Student: The target is "Transposase and inactivated derivatives" from Bacteroidota, possibly a single domain of it.

Target sequence: MAYNKKGYYKRAKALQELTARYYEPERHDRCYKWVWRKYVYPQFGICYHSYLRYLHTAVPGEAL

Starting antibody Fv: VH: EVQLQQSGVELVRAGSSVKMSCKASGYTFTDSSINWVKQRPGQGLEWIGYNNAGSGYTAYNEKFKGKTTLTVDKSSSTAYMQLRSLTSEDSAVYFCARIPHKEVVQGMDYWGQGTTLTVSS VL: DIQMTQIPSSLSASLGDRVSISCRASQDILVDLNWYQQKPDGTIKLLIYFADFLQSGVPSRFSGSGSGTDYSLTISNLEQEDIATYFCQQHDGLPYTFGGGTKLEIK

Folding the sequences together gives this model.
């Protein structure tokens, strides 16, 4: 699949930065699923599992 | 390498208390939560609770709330679990396990070797 | 509490076989599910997190799948070292809860 890898990494970086703003470990009212429901799904329209894959994506250091 | 080294605990009388330890090494202890899990012989796993080693926040399974106290000592990178008013139902292997804060994984990725507790009448 | 029902409770298979273990939650846990392996010596390690993400260092013959309430762990090309008891665990809500376990034996 030859698609724009820059766009994929740009979204991954954006979601990782958004998550870092709101996520707090061990707080169920600040977990990944909560961040996804409140901030990610309304803005990006992606399902929860896709969001988790973006979080797991290694973004090249130059893309930061 | 990440390691969780648990203390040895053997025989304790019913009605007494015990405190067991879980010493972490190979990573930044305060970037994790230490979870405690009970396994009775030949049986499944039961989550007791966790302590956030950074913030000190503690969550308990309600079943264990009057039975256990979870603490951490940041200076020694050690988590502790105290069990009180011991009965034969407390005889089990007790594991500590970490959930890391700086990784996407939301699972107990490293476990201690377990501490065997036998409660005698 | 979220109850986790795991089947089968025991399983016997041959080297090289493909096996699957089922785990069902009493409510939608939306992929907040982990799989653990407990070896006969009692040691435990994480295999799979978020239903289908493979933990670092775990062989690719292990895979997870599922969503909602129904999840499975698949082990392809069974090896002797796969003799263990396998547990699923949900982290959608507190208390975290485990399935009852599946003891895998190799004949």
């Amino acid at each position: 699949m030859a698609y724009n890898k820059k766009g994929y990494y740009k979204r991954a970086k954006a979601l990782q930065e958004l998550t870092a703003r709101y996520y707090e470990p061990e707080r169920h009212d600040r977990c990944y699923k909560w961040v996804w429901r409140k901030y990610v799904y309304p803005q990006f329209g992606i399902c929860y599992h896709s969001y988790l894959r973006y979080l797991h994506t290694a973004v090249p250091g130059e893309a930061l | 390498e990440v390691q969780l080294q648990q203390s040895g605990v053997e025989l304790v009388r019913a009605g007494s208390s015990v405190k067991m330890s879980c010493k972490a090494s190979g990573y930044t202890f305060t970037d994790s939560s230490i979870n405690w899990v009970k396994q009775r012989p030949g049986q499944g796993l039961e989550w007791i609770g966790y302590n956030n080693a950074g913030s000190g926040y503690t969550a308990y399974n309600e079943k264990f709330k009057g039975k256990t106290t979870l603490t951490v000592d940041k200076s020694s990178s050690t988590a502790y679990m105290q069990l009180r008013s011991l009965t034969s139902e407390d005889s089990a292997v007790y594991f500590c396990a970490r959930i890391p804060h700086k990784e996407v994984v939301q699972g107990m990725d490293y476990w201690g070797q377990g501490t065997t507790l036998t409660v005698s009448s | 509490d979220i109850q986790m029902t795991q089947i089968p409770s025991s399983l016997s298979a041959s080297l090289g076989d493909r096996v699957s273990i089922s785990c069902r939650a009493s409510q939608d846990i939306l992929v907040d599910l982990n799989w653990y392996q407990q070896k006969p010596d009692g040691t435990i390690k994480l295999l799979i997190y978020f239903a289908d993400f493979l933990q670092s260092g775990v062989p690719s013959r292990f895979s997870g799948s599922g969503s909602g309430t129904d999840y499975s762990l698949t082990i392809s090309n069974l090896e002797q070292e796969d003799i263990a008891t396998y547990f699923c665990q949900q982290h959608d809500g507190l208390p975290y809860t485990f399935g009852g376990g599946t003891k895998l034996e190799i004949k």

Tutor: The structures and outcomes here all come from computational prediction, with no measurement of binding behind them.

Student: Numbering each chain sequentially, will the target be bound less tightly after light-chain F53Y?

Tutor: Yes, less tightly, the prediction says. In CDR-L2, F53 rests against the target's H49, L52, R53 and H56, a helical stretch. The mutant has no reliable pose, so its contacts are unknown, but the added hydroxyl may be hard to accommodate there. The starting design remains the parent.

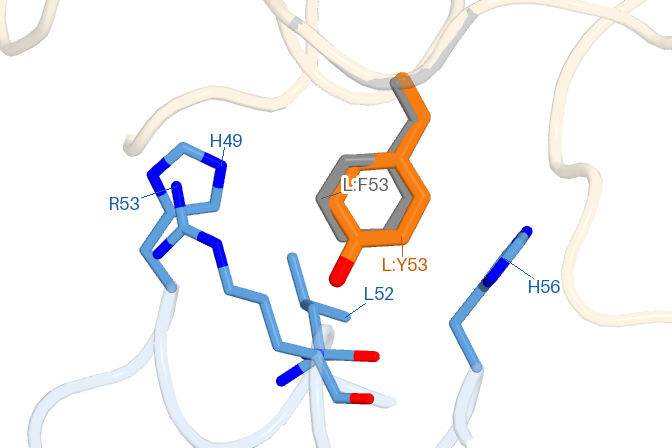
Light-chain F53Y laid onto the parent's pose, with the old side chain gray, the new one orange, and the target's H49, L52, R53 and H56 blue. Here and below, any dashes link polar atoms that lie close in one sampled model; the discussion ignores those that don't recur across predictions.

Student: If the parent acquires heavy-chain Q106R, which direction would binding move?

Tutor: Upward, by the prediction, and this mutant becomes the parent. In CDR-H3, Q106 hydrogen-bonds to the target's Y23 and lies against its Y32. Arginine keeps only the Y32 contact, and light-chain D32 loses a hydrogen bond to the target's Y48. The contacts don't explain the gain, though a positive charge may suit the target's nearby E26.

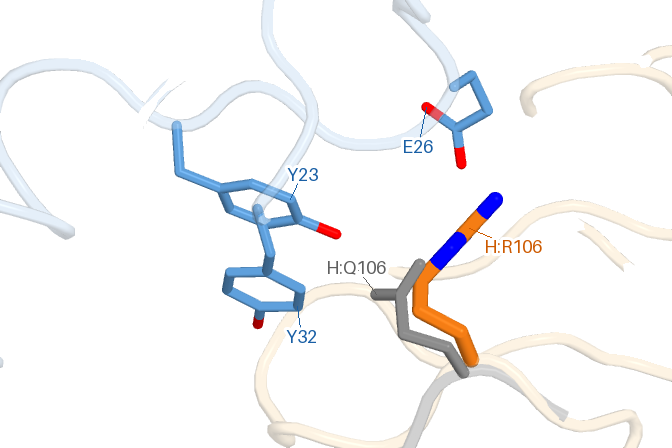
Heavy-chain Q106R with the target's Y23, E26 and Y32.

Student: Does the light-chain Y96P mutant show enhanced affinity over the parent?

Tutor: No, its predicted affinity is comparable, so the parent stays. Neither residue makes a lasting target contact from this CDR-L3 position. Elsewhere, light-chain L30 meets the target's W36 and light-chain D32 regains its bond to Y48, while light-chain F50 loses the target's Y32. These shifts may offset one another.

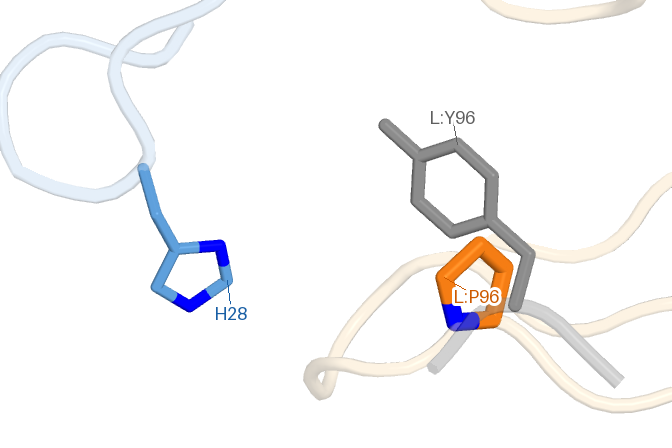
Light-chain Y96P with the target's H28.

Student: Does heavy-chain V104E hurt or help binding?

Tutor: It hurts predicted binding badly and is dropped. V104, in CDR-H3, nestles among the target's Y32, L55 and H56, and its backbone hydrogen-bonds to H56. With glutamate, no dependable complex emerges. Burying a charge among those rings and a leucine is probably too costly.

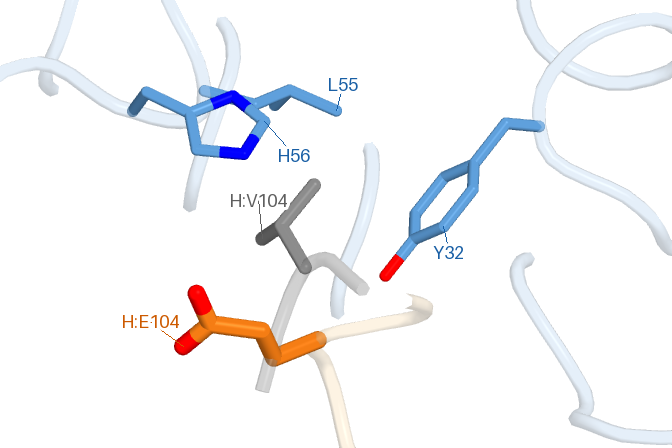
Heavy-chain V104E laid onto the parent's pose, with the target's Y32, L55 and H56.

Student: What is the net effect on binding of light-chain F50A?

Tutor: A large predicted loss, so F50 stays. Its ring, in CDR-L2, contacts the target's Y32, L52 and H56, while its backbone hydrogen-bonds to H49. The alanine mutant cannot be placed with confidence. A methyl group presumably leaves too much of that space empty.

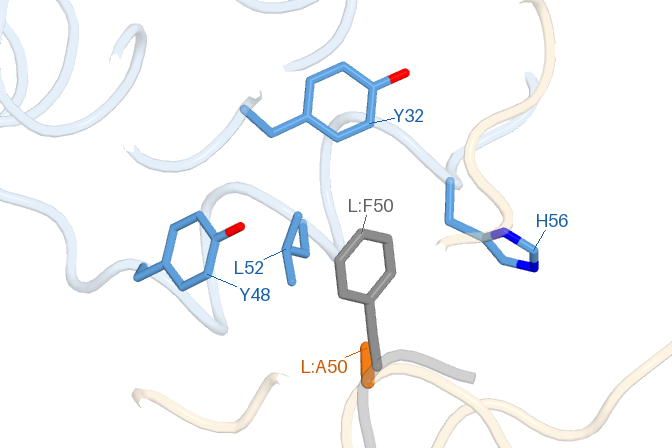
Light-chain F50A with the target's Y32, Y48, L52 and H56.

Student: Will the target be bound less tightly after light-chain F50Y?

Tutor: Yes, in the model, though the drop is smaller than with alanine. Tyrosine keeps the backbone bond to H49 and the contact with L52, but loses the target's Y32 and H56. Light-chain D32 regains its bond to Y48, without making up the difference. The site seems to prefer a ring without a polar tip, and the parent keeps phenylalanine.

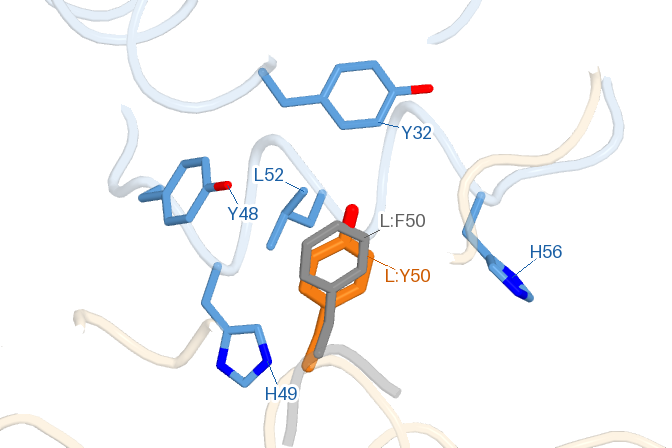
Light-chain F50Y with the target's Y32, Y48, H49, L52 and H56.

Student: Suppose the parent acquires light-chain F53H. Which way would binding move?

Tutor: Sharply downward, most likely, so it is not kept. Phenylalanine's contacts with the target's H49, L52, R53 and H56 give way to an uncertain pose. Histidine is smaller and more polar. Taken with tyrosine, this suggests that the patch wants a fully nonpolar ring.

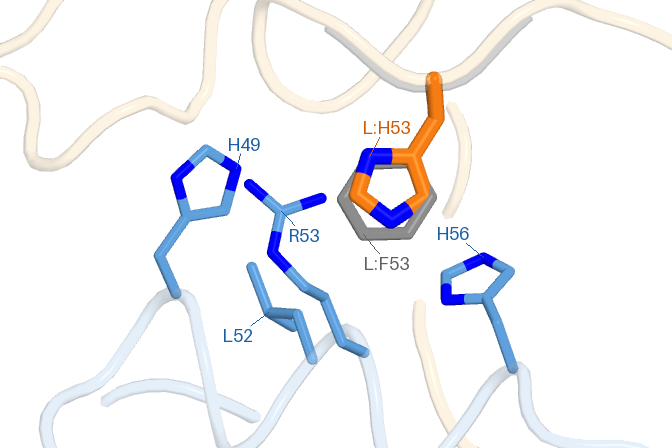
Light-chain F53H laid onto the parent's pose, with the target's H49, L52, R53 and H56.

Student: Does the light-chain Y49R mutant have enhanced affinity?

Tutor: No, the computed affinity is diminished, and Y49 stays. This framework tyrosine both hydrogen-bonds to the target's H56 and lies against it. Arginine preserves the bond but loses the packing, so the ring's close fit probably matters too.

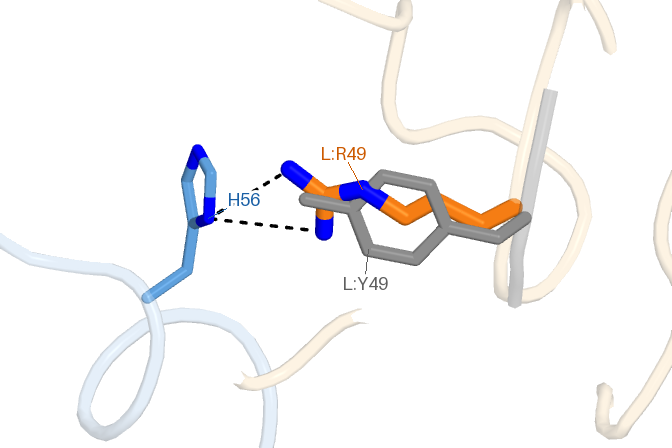
Light-chain Y49R with the target's H56.

Student: Tell me whether heavy-chain S32D hurts or helps.

Tutor: It is predicted to hurt a great deal, and is discarded. S32, in CDR-H1, has no persistent target contact, yet the mutant yields no trustworthy pose. Contacts offer no explanation. Aspartate might disturb the loop, or add negative charge to a region that must receive the target's E26.

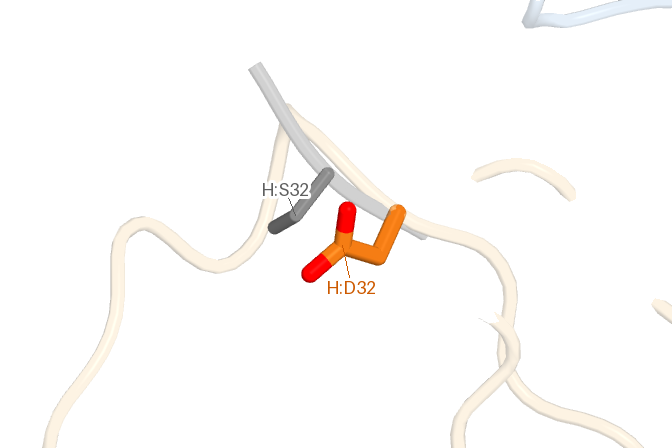
Heavy-chain S32D, with no target residue close enough to be drawn.

Student: What net effect does heavy-chain N52E have?

Tutor: A large net loss in modelled binding, leaving the parent as it is. N52, in CDR-H2, touches and hydrogen-bonds to E26 in a target loop. The mutant has no convincing pose. A longer, negative side chain would plausibly both crowd and repel E26.

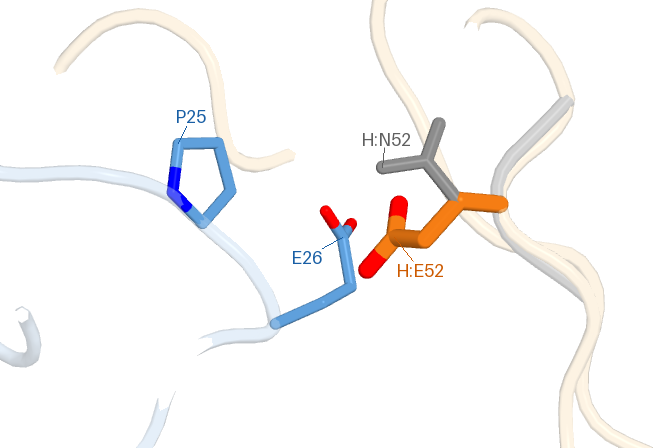
Heavy-chain N52E laid onto the parent's pose, with the target's P25 and E26.

Student: Will the target be held less tightly after light-chain L30Y?

Tutor: Yes, far less tightly in the prediction, so L30 stays. This CDR-L1 leucine fits against the target's K33 and Y48, and its backbone hydrogen-bonds to K33. Tyrosine leaves the docking uncertain. Its long, rigid ring may not fit, and could displace the backbone that holds K33.

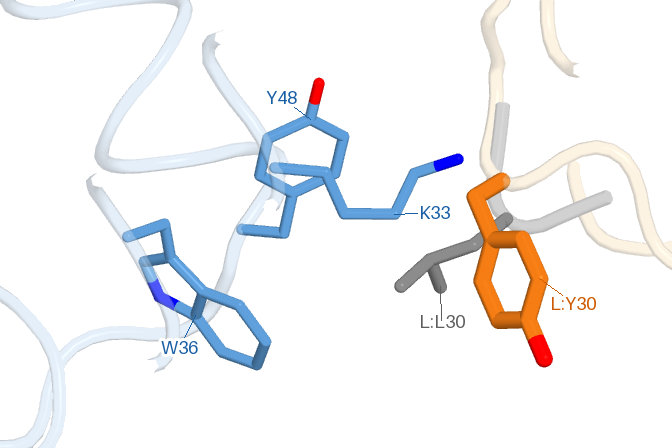
Light-chain L30Y with the target's K33, W36 and Y48.

Student: If the parent takes on light-chain G93Q, where would binding go?

Tutor: Downward, according to the model, and the change is set aside. Both glycine and glutamine only graze the target's H28, so the contacts don't account for it. CDR-L3 may need glycine's backbone freedom here.

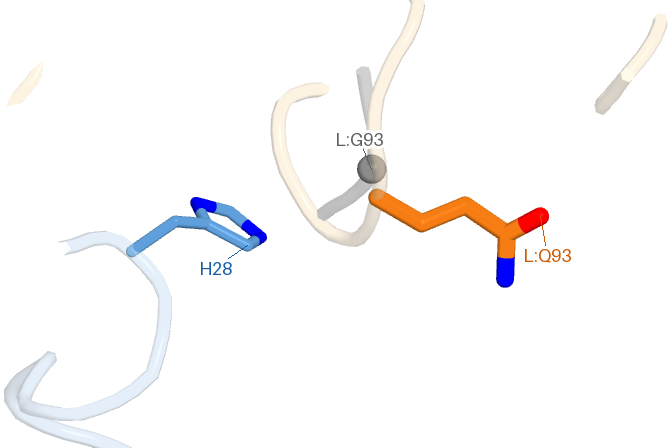
Light-chain G93Q with the target's H28.

Student: Does the heavy-chain N52G mutant show enhanced affinity over the parent?

Tutor: Yes, predicted affinity is greatly enhanced, making this the new parent. Asparagine's hydrogen bond to the target's E26 disappears, and glycine hardly touches that residue. But the backbones of heavy-chain G54 and S55 now hydrogen-bond to E26, and heavy-chain Y50 gains a bond to the backbone of the target's H28. Removing the side chain apparently lets E26 settle into CDR-H2, where backbone NH groups can cradle its carboxylate. That also fits the loss with glutamate.

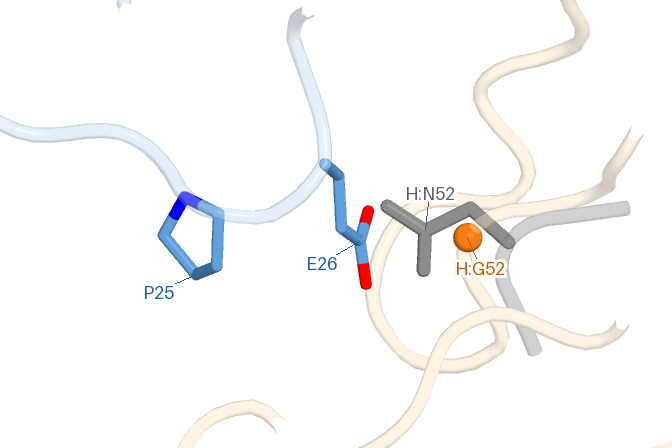
Heavy-chain N52G with the target's P25 and E26.

Student: Does light-chain V31I hurt or help?

Tutor: It helps predicted binding and joins the parent. Like valine, isoleucine at this CDR-L1 position sits against the target's Y48 and H49. In addition, light-chain D32 now packs against Y48, and light-chain D52 against H49. The extra carbon seems to make for a snugger fit while keeping the same branched, nonpolar character.

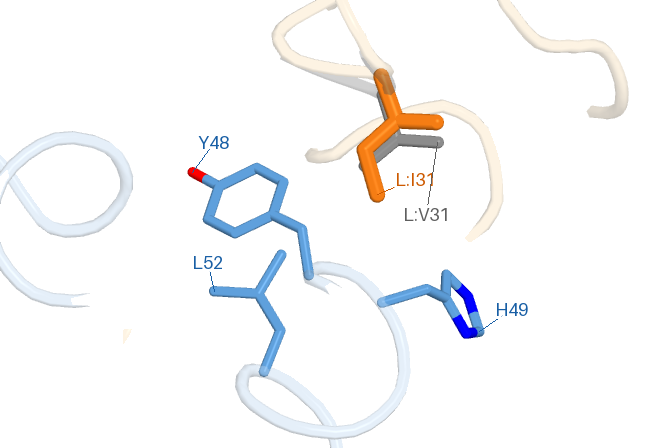
Light-chain V31I with the target's Y48, H49 and L52.

Student: What is the net effect of giving the parent heavy-chain S33F?

Tutor: A net loss in computed binding, so serine stays. In this parent, S33 of CDR-H1 only brushes the target's P25 and E26. Phenylalanine presses on both, and heavy-chain H101 gains a hydrogen bond to E26. The added contacts don't explain a loss, but the ring may crowd the target loop out of its preferred seat.

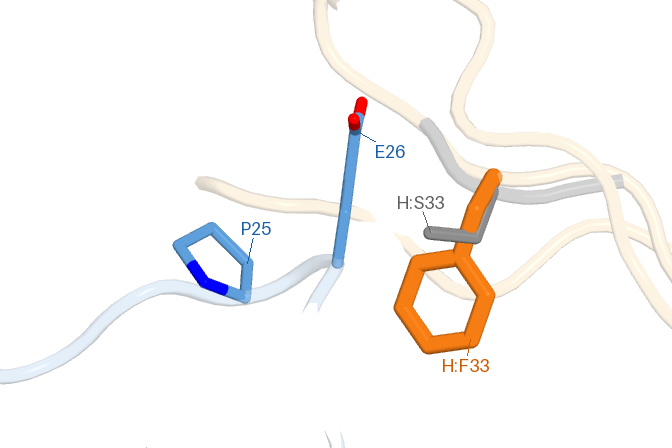
Heavy-chain S33F with the target's P25 and E26.

Student: Will the target be bound less tightly after heavy-chain E103A?

Tutor: No, about equally tightly in the model, and the parent is unchanged. Glutamate and alanine alike make only marginal contact with the target's Y32. This CDR-H3 side chain and its charge appear to contribute little.

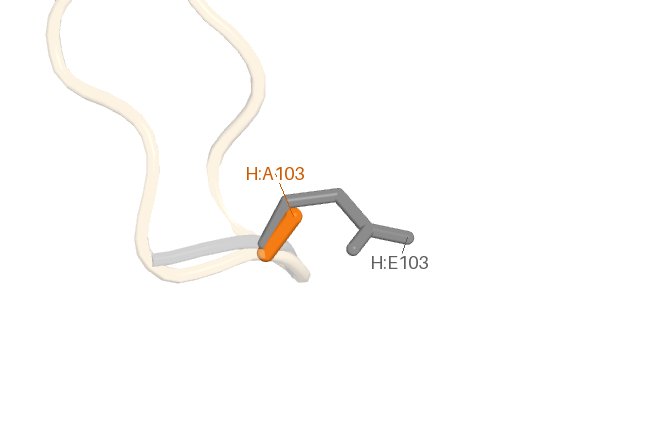
Heavy-chain E103A, with no target residue close enough to be drawn.

Student: Were the parent to acquire heavy-chain Y57W, which direction would binding move?

Tutor: Probably nowhere. The prediction stays flat, and Y57 is retained. In CDR-H2, it lies against the target's R27. Tryptophan keeps that contact and reaches E26 too, while light-chain D32 loses its packing against Y48. Either ring seems an adequate partner for the arginine.

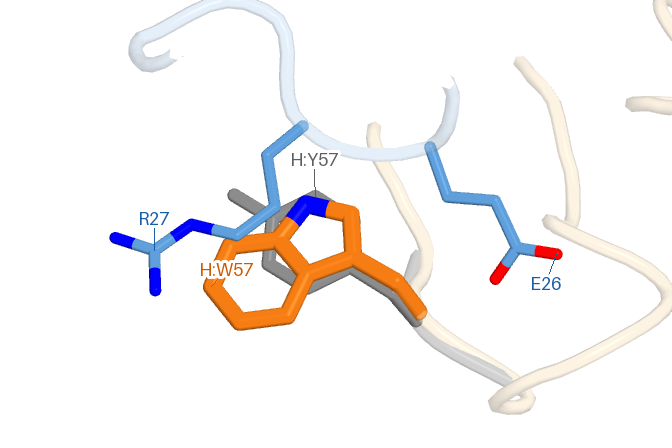
Heavy-chain Y57W with the target's E26 and R27.

Student: Does the heavy-chain S33Y mutant show enhanced affinity?

Tutor: No, predicted affinity is greatly diminished, and the change is not kept. Serine skims the target's P25 and E26, whereas tyrosine gives no credible pose. It is larger than phenylalanine and fares worse, which supports the idea that room here is limited.

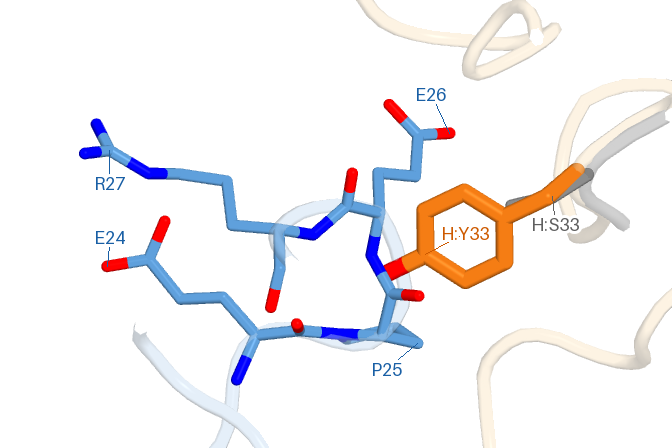
Heavy-chain S33Y laid onto the parent's pose, with the target's E24, P25, E26 and R27.

Student: Which design is best overall?

Tutor: The one with heavy-chain N52G/Q106R and light-chain V31I. It is predicted to bind far better than the start, with a confidently modelled interface.

Final sequence: VH: EVQLQQSGVELVRAGSSVKMSCKASGYTFTDSSINWVKQRPGQGLEWIGYNGAGSGYTAYNEKFKGKTTLTVDKSSSTAYMQLRSLTSEDSAVYFCARIPHKEVVRGMDYWGQGTTLTVSS VL: DIQMTQIPSSLSASLGDRVSISCRASQDILIDLNWYQQKPDGTIKLLIYFADFLQSGVPSRFSGSGSGTDYSLTISNLEQEDIATYFCQQHDGLPYTFGGGTKLEIK

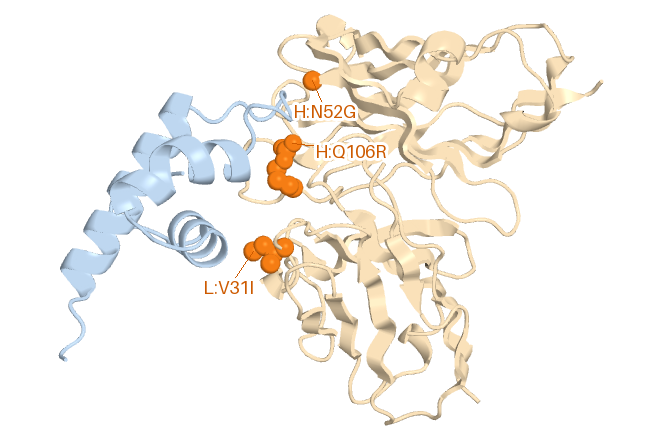
The whole final complex, with the target pale blue, the binder pale orange, and side chains that differ from the start as orange spheres.

Student: What does this target want from a binder?

Tutor: At the target loop around E26, the predictions favor room and hydrogen-bond donors. Glycine at heavy-chain 52 goes with backbone bonds from heavy-chain A53, G54 and S55 to E26. Heavy-chain Y50 holds the loop's backbone, H101 rests on its P25 and E26, and a ring at heavy-chain 57 covers R27. Arginine is preferred at heavy-chain 106, where in the final model it bonds to the target's Y23 and P25 backbone and lies against its Y32.

On the target's helices, they favor closely fitted nonpolar side chains: heavy-chain V104 and light-chain F50 and F53 across the patch formed by Y32, L52, L55 and H56, with light-chain L30 and I31 against Y48. Light-chain Y49 supplies a hydrogen bond to H56, and light-chain D32 and D92 form salt bridges with the target's K33, though those aspartates are never varied.

They disfavor acidic residues at heavy-chain 32, 52 and 104, large rings at heavy-chain 33 and light-chain 30, and smaller or more polar replacements for the two phenylalanines. Light-chain Y49 and G93 also fare better than their substitutes. Around E26 especially, leaving space for the target is predicted to do more than adding side-chain contacts.